The target was UPF0102 protein EQF91_01985 from Helcococcus, with the sequence: MNKLMGKLGEEIACRYLIKNDYKILERNYATKFAEVDIIAIKNMTIVIVEVKTRKNSDVLHASQAVDYRKIKKLKTIALYYIDQNNLYDYNLRFDIIECYWQRKKINHIINAF

The starting binder was a 123-residue nanobody: EVQLVESGGGVVQPGGSLRLSCAASGFSVSNNAMYWYRQAAGIERELIASISYGGKLNYVDSVKGRFTISRDNSENTMYLQMNSLRAEDTGLYYCASFELIITPTETFFIEYWGQGTLVTVSS

This is the structural model for those sequences.
Amino acid sequence: MNKLMGKLGEEIACRYLIKNDYKILERNYATKFAEVDIIAIKNMTIVIVEVKTRKNSDVLHASQAVDYRKIKKLKTIALYYIDQNNLYDYNLRFDIIECYWQRKKINHIINAF
Amino acid sequence: EVQLVESGGGVVQPGGSLRLSCAASGFSVSNNAMYWYRQAAGIERELIASISYGGKLNYVDSVKGRFTISRDNSENTMYLQMNSLRAEDTGLYYCASFELIITPTETFFIEYWGQGTLVTVSS
Repeated sequence: MNKLMGKLGEEIACRYLIKNDYKILERNYATKFAEVDIIAIKNMTIVIVEVKTRKNSDVLHASQAVDYRKIKKLKTIALYYIDQNNLYDYNLRFDIIECYWQRKKINHIINAF
Repeated sequence: EVQLVESGGGVVQPGGSLRLSCAASGFSVSNNAMYWYRQAAGIERELIASISYGGKLNYVDSVKGRFTISRDNSENTMYLQMNSLRAEDTGLYYCASFELIITPTETFFIEYWGQGTLVTVSS
């Protein structure tokens, strides 16, 4: 799967989030340690979103969603983002959005980790 | 009814240039992300360039620096300027966009595609 297909999945995920009344705060937010695909907000919740683009559904399962090392990095980046933007009064949530290309479907997994 | 119509393909020598157009109706090019794909004989359709909802441009490495995507909101048209063309750029070029559909039970998207315009790079 080429790199641009991943960007396409991220674009669709952003549109999905906007249509579900999220506001997009950041796209491809990066530190020296890692990158977050999307940071969004809805109500009083900051949502860190990992986007997975898959060709079809016969793939290895959600177990390949995010490994332990990536989870740790994403949590670290999330706390850094909250601190840099004074967002201390917000809840923090981590979601996965899966884009299945062949089936043309979007799956939003809330509180994925 | 969304319609996308490509034009501007043709035969060109290596090193030459072409500008492809994608005229849209039934939606606005300024309000939607749009994409260029190409398909060489015997190969699956490949996404090569995109312009995001906010206007950010993305390219695959093989065309970066040679191809430029743009849009003209007054003409409701997206363009692909192709410079320094190579034999491997030969193929059928499509423009595309996608519409996200949200129902109570599922979320999916509909694909809109043009008919394609042929680019042949040969000496």

The site comprised a helical face of the target, carrying L4, L8, E11, I12, Y16 and K19, and a neighbouring strand containing K104, K105 and I106. The nanobody's CDR1, CDR2 and framework lay against the helical face, while CDR3 spanned both elements and paired with the strand through backbone hydrogen bonds. Residues are numbered sequentially along each chain, not by an antibody scheme.

All structures and outcomes were computed, and none was measured. Each round mutated the best binder so far, called the reference, and was compared with it.

## Round 1: N58P/T107Y

Binder N58 in CDR2 touched target L4, while T107 in CDR3 lay against target Y16 and I106 and formed a backbone hydrogen bond with the latter. The predicted binding outlook for N58P/T107Y was strongly negative, and the pair was dropped. The variant could not be placed reliably on the target. Proline may have strained CDR2, or tyrosine may have crowded the strand pairing, but their effects could not be separated.

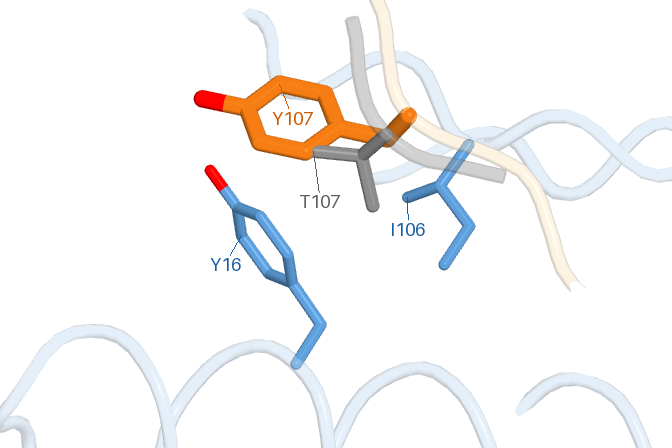
T107Y beside target Y16 and I106, with the old side chain in gray, the new one in orange and target residues in blue. In every panel, a dashed line is a polar contact in that particular model; the description keeps to bonds found in a majority of the models.

## Round 2: K56R/F108Y

Binder K56 in CDR2 sat near the like charge of target K7, and F108 in CDR3 rested on target K105. K56R/F108Y had a neutral influence on predicted binding and was not kept. R56 lay near another positive residue, target R27, and Y108 still contacted target K105. One repulsion had apparently been exchanged for another.

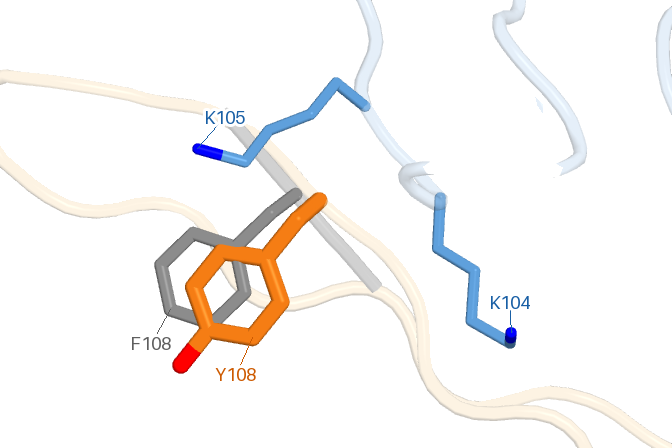
F108Y with target K104 and K105.

## Round 3: N58L

Binder N58, in contact with target L4, was changed to leucine. Here N58L lowered predicted binding, and the reference stood. No dependable binding mode emerged, so the contacts could not explain why leucine fared poorly beside a hydrophobic neighbour.

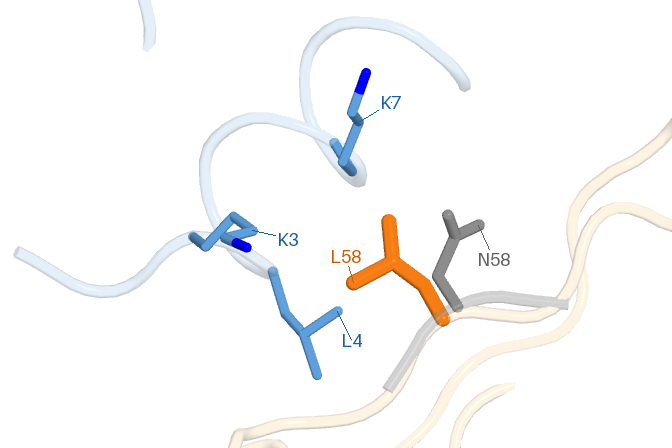
N58L with target K3, L4 and K7.

## Round 4: N58Y/F108M

These mutations replaced binder N58, next to target L4, and F108, next to target K105. Relative to the reference, N58Y/F108M weakened the modelled association and was discarded. The binder's position was uncertain, and the loss could not be assigned to either mutation.

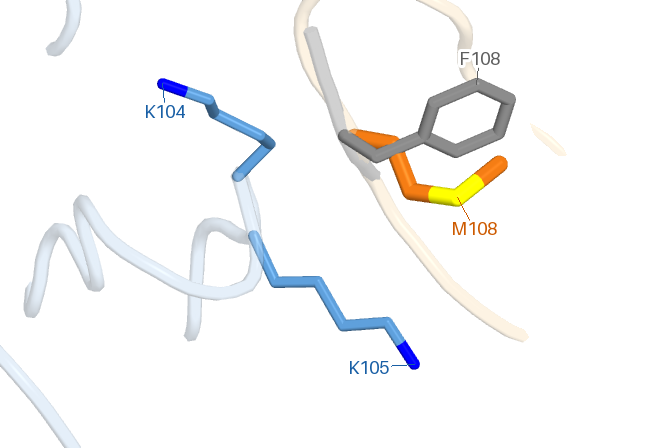
F108M with target K104 and K105.

## Round 5: A33K

Binder A33 in CDR1 only grazed target E11. The computed outlook for A33K was neutral, and alanine was retained. K33 formed a salt bridge with target E11 but also approached the positive target R27. The binder shifted: Y35 moved from target L8 to E11, Y37 met target L8, and L47 lost its packing against target L4 and M5. The gains and losses plausibly cancelled.

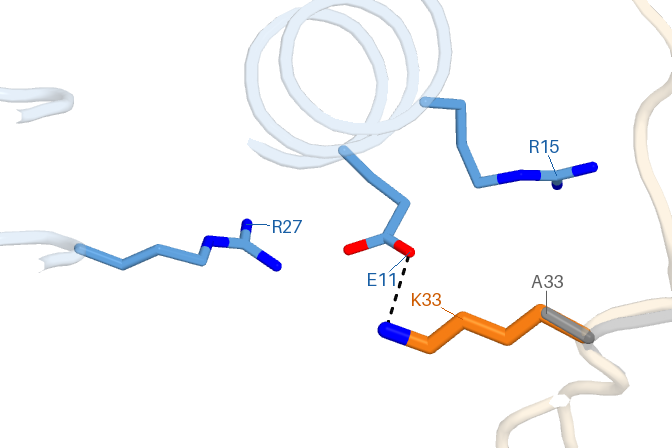
A33K with target E11, R15 and R27, with the old binder superimposed on the new pose.

## Round 6: T107S/F109W

Both positions lay in the CDR3 segment paired with the target strand. T107 contacted target Y16 and I106, and F109 sat among target I12, W101, K104 and I106. T107S/F109W was predicted to favor binding and became the reference.

Both residues kept those contacts and their backbone hydrogen bonds, and W109 also reached target C99 and K105. Nearby, binder L100 gained contact with target I106, and I102 with target Y16. The larger indole ring probably filled the space between helix and strand more fully, although neither mutation was tested alone.

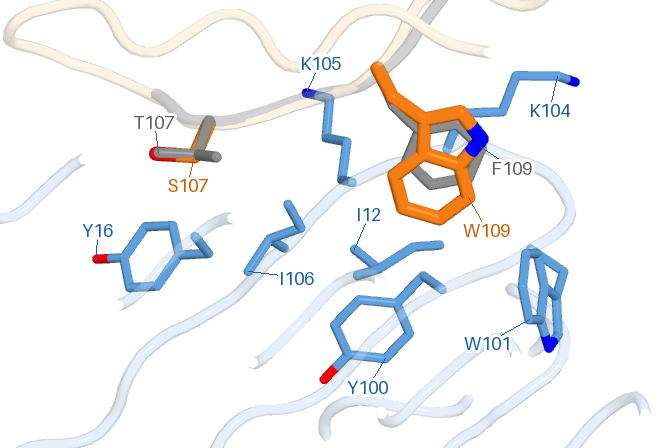
T107S/F109W with target I12, Y16, Y100, W101, K104, K105 and I106.

## Round 7: F108Y

Binder F108, lying against target K105, was changed to tyrosine on its own. Here F108Y kept predicted binding steady and was not adopted. Y108 made the same contact, suggesting that the hydroxyl added little. A backbone hydrogen bond from binder L47 to target N2 and a contact between binder F98 and target W101 appeared without evident benefit.

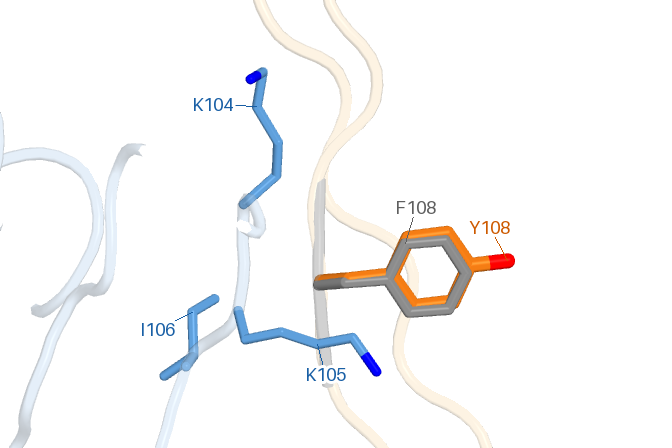
F108Y with target K104, K105 and I106.

## Round 8: N58W

Binder N58, still touching target L4, was replaced with tryptophan. N58W did not appreciably alter the modelled association, and the reference stayed. W58 lay against target K7, binder V60 lost target L4, and binder F98 gained target E11. Bulk alone therefore seemed unlikely to explain the earlier losses involving position 58, though those arose with a different CDR3.

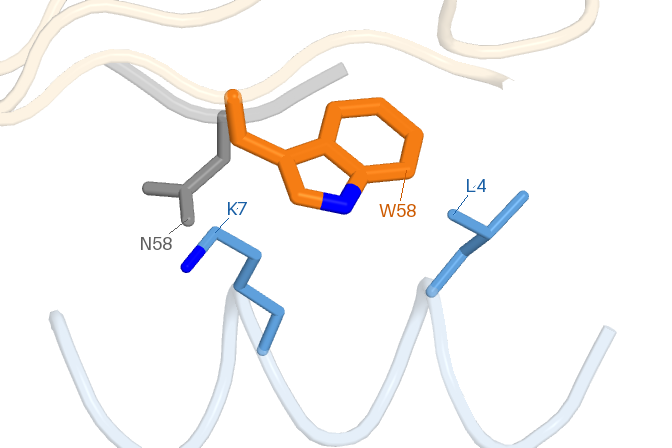
N58W with target L4 and K7.

## Round 9: G54D

Binder G54 in CDR2 had no consistent contact with the target. The predicted outlook for G54D was strongly positive, and it was carried forward. D54 made only marginal contact with target R27, while binder Y53 gained packing against target I18, and F98 against target E11. A carboxylate near the arginine probably improved charge complementarity and helped seat the loop, since the direct contact seemed too slight to account for so large a gain.

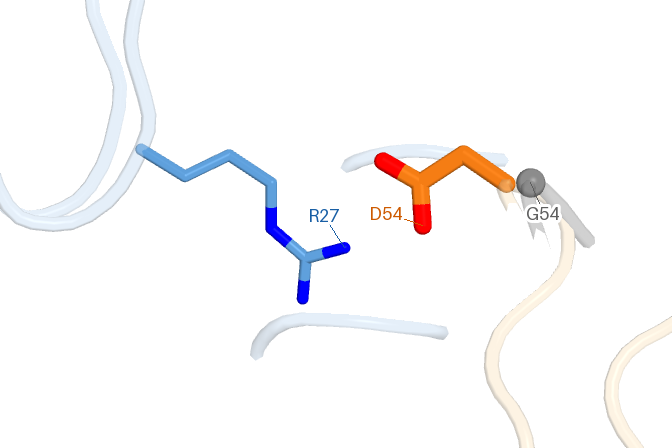
G54D with target R27.

## Round 10: S52G

Binder S52 in CDR2 lightly touched target E11 and R27. S52G disfavored binding in the prediction and was rejected. G52 remained just within reach of target E11, but binder D54 now lay close to that like charge, and F98 lost its packing against target E11 and I12. Glycine may have loosened a loop conformation that kept the two acids apart.

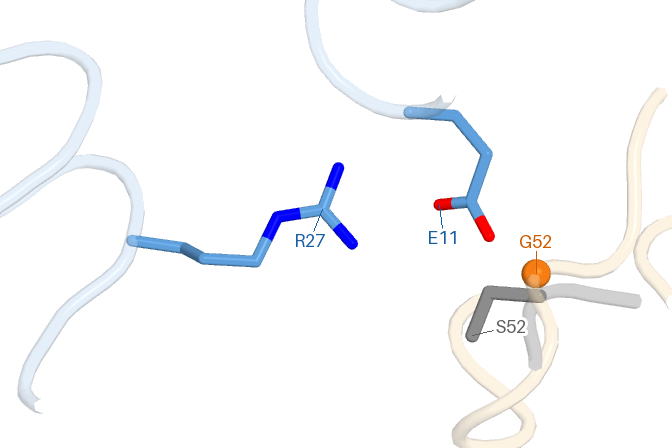
S52G with target E11 and R27.

## Round 11: S52K

The same serine, at the edge of target E11 and R27, was changed to lysine. Here S52K sharply lowered predicted binding, so serine stayed. K52 formed a salt bridge with target E11, as did binder E111 with target K104, but K52 also lay near target R27. Binder A33 lost its packing against target E11, and Y53 lost both its backbone hydrogen bond to that residue and its contact with target I18. The long, positive side chain apparently disrupted more than it supplied.

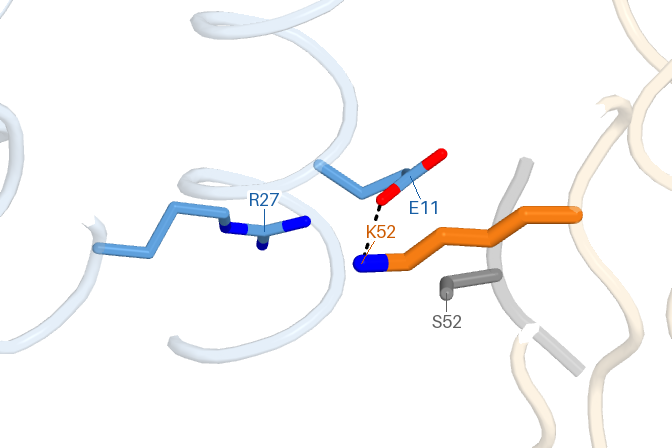
S52K with target E11 and R27.

## Round 12: W109V

Binder W109 contacted target I12, C99, W101, K104, K105 and I106, and its backbone paired with target K104. Relative to the reference, W109V greatly weakened the modelled association and was discarded. No well-defined complex was obtained. Valine was probably too short to fill a largely hydrophobic pocket that had accommodated both phenylalanine and tryptophan.

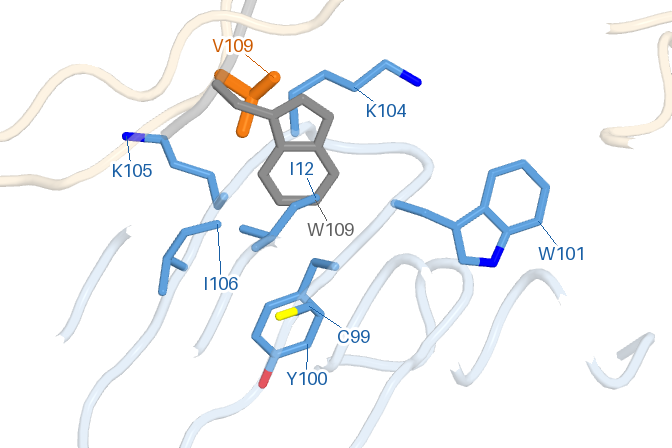
W109V with target I12, C99, Y100, W101, K104, K105 and I106.

## Round 13: I102T

Binder I102 in CDR3 rested against target Y16 and K19. The expected effect of I102T on binding was neutral, and isoleucine was kept. T102 only brushed target K19 and N20, which suggested that close packing at this position contributed little.

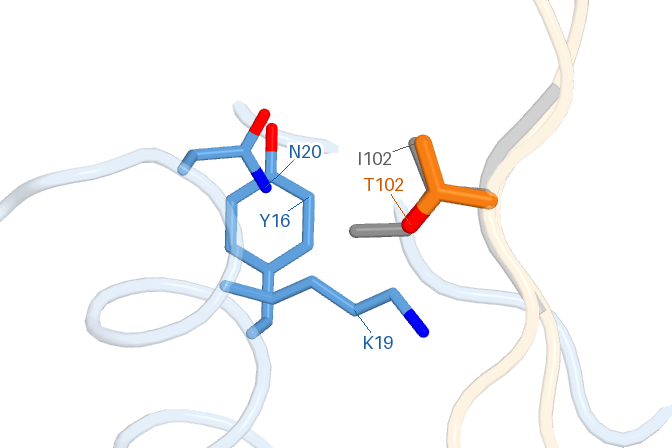
I102T with target Y16, K19 and N20.

## Round 14: L100I

Binder L100 in CDR3 contacted target R15, Y16, K19 and I106. L100I was predicted to favor binding and entered the reference. I100 preserved those contacts, added target I12 and formed a backbone hydrogen bond with target K19. Moving the side-chain branch closer to the backbone probably gave a better fit to the helix without changing size.

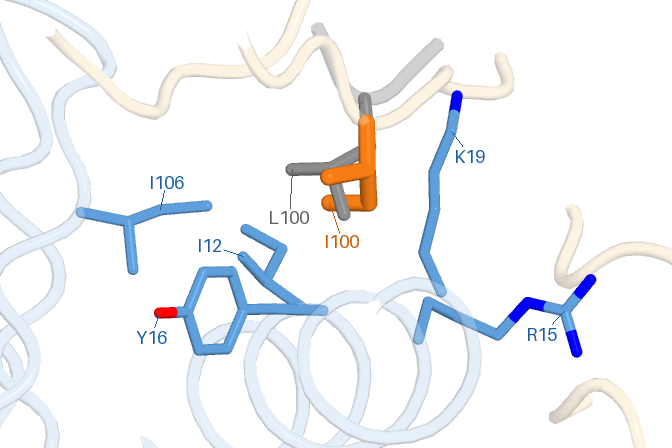
L100I with target I12, R15, Y16, K19 and I106.

## Round 15: F98V

Binder F98 in CDR3 covered target L8, E11, I12 and R15. Here F98V lowered computed binding and was not retained. V98 formed a backbone hydrogen bond with target R15, and binder S52 gained a hydrogen bond to target E11, but the ring's packing was lost. These polar contacts apparently could not replace a broad surface spanning successive helical turns.

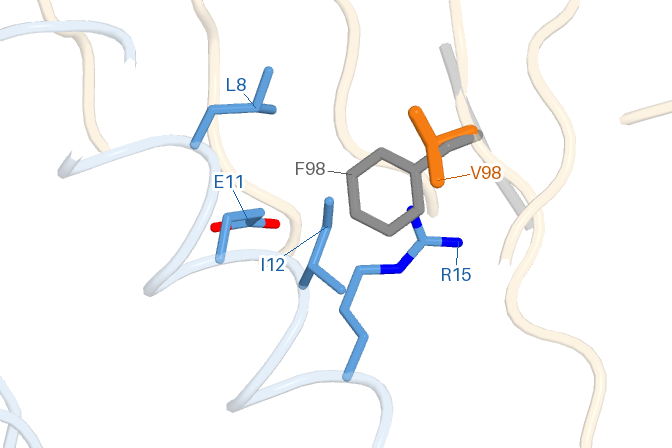
F98V with target L8, E11, I12 and R15.

## Round 16: I102W

Binder I102, against target Y16 and K19, was changed to tryptophan. Relative to the reference, I102W weakened the predicted association and was dropped. W102 retained only target K19, while binder I100 lost target I12 and F108 lost target K105. The bulky ring may have pushed neighbouring parts of CDR3 out of position.

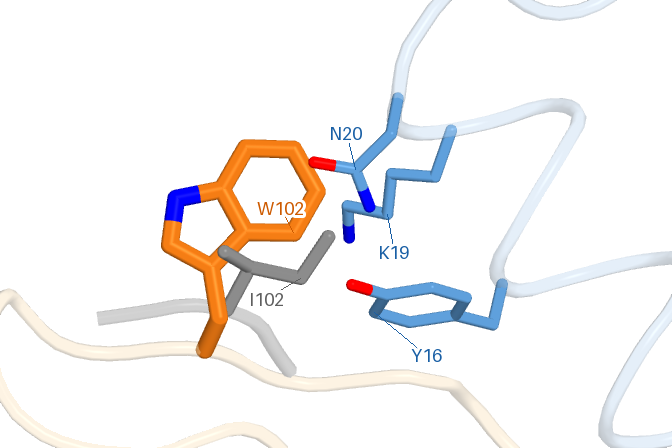
I102W with target Y16, K19 and N20.

## Round 17: I102V

The same isoleucine, beside target Y16 and K19, was changed to valine. The computed outlook for I102V was neutral, leaving the reference unchanged. V102 retained only target Y16. As with threonine, a smaller side chain seemed able to give up some contact at little cost.

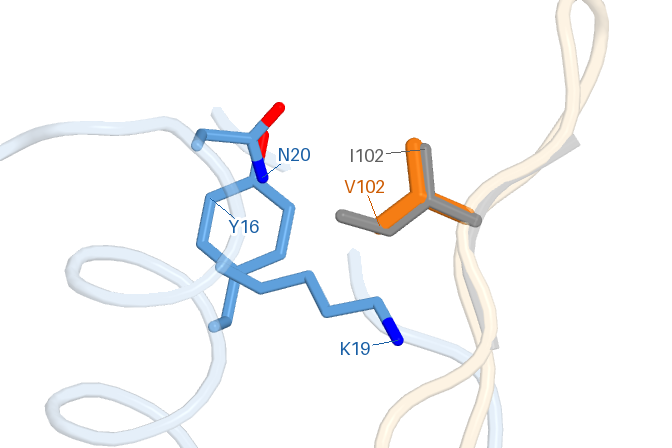
I102V with target Y16, K19 and N20.

## Final design and target preferences

The best design carried G54D/L100I/T107S/F109W and had the sequence: EVQLVESGGGVVQPGGSLRLSCAASGFSVSNNAMYWYRQAAGIERELIASISYDGKLNYVDSVKGRFTISRDNSENTMYLQMNSLRAEDTGLYYCASFEIIITPTESFWIEYWGQGTLVTVSS

It was predicted to bind far better than the starting nanobody, and its interface was modelled with confidence. In this complex, binder D54 formed a salt bridge with target R27.

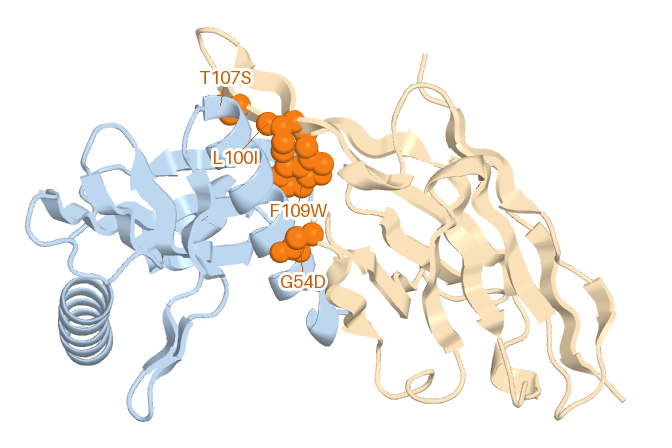
The whole final complex, with the target in pale blue, the binder in pale orange and the side chains that differ from the start as orange spheres.

The predictions favored a CDR3 that covered the hydrophobic surface between the target's helix and strand. This meant a large aromatic residue at binder position 109, phenylalanine at 98 and isoleucine at 100, all converging on target I12. Backbone hydrogen bonds from binder positions 107 and 109 held the loop along the strand, where serine and tryptophan were preferred as a pair. In CDR2, the predictions favored aspartate at 54, facing target R27, and serine at 52, with Y53 lying against the helix.

Binder position 108 accepted phenylalanine or tyrosine, and 102 accepted isoleucine, valine or threonine. No replacement tried at 58 improved on asparagine. The predictions argued against valine at 98 or 109, tryptophan at 102, leucine at 58, and glycine or lysine at 52. Lysines reaching target E11 brought no predicted gain from either 33 or 52, probably because they also approached target R27 and disturbed existing packing.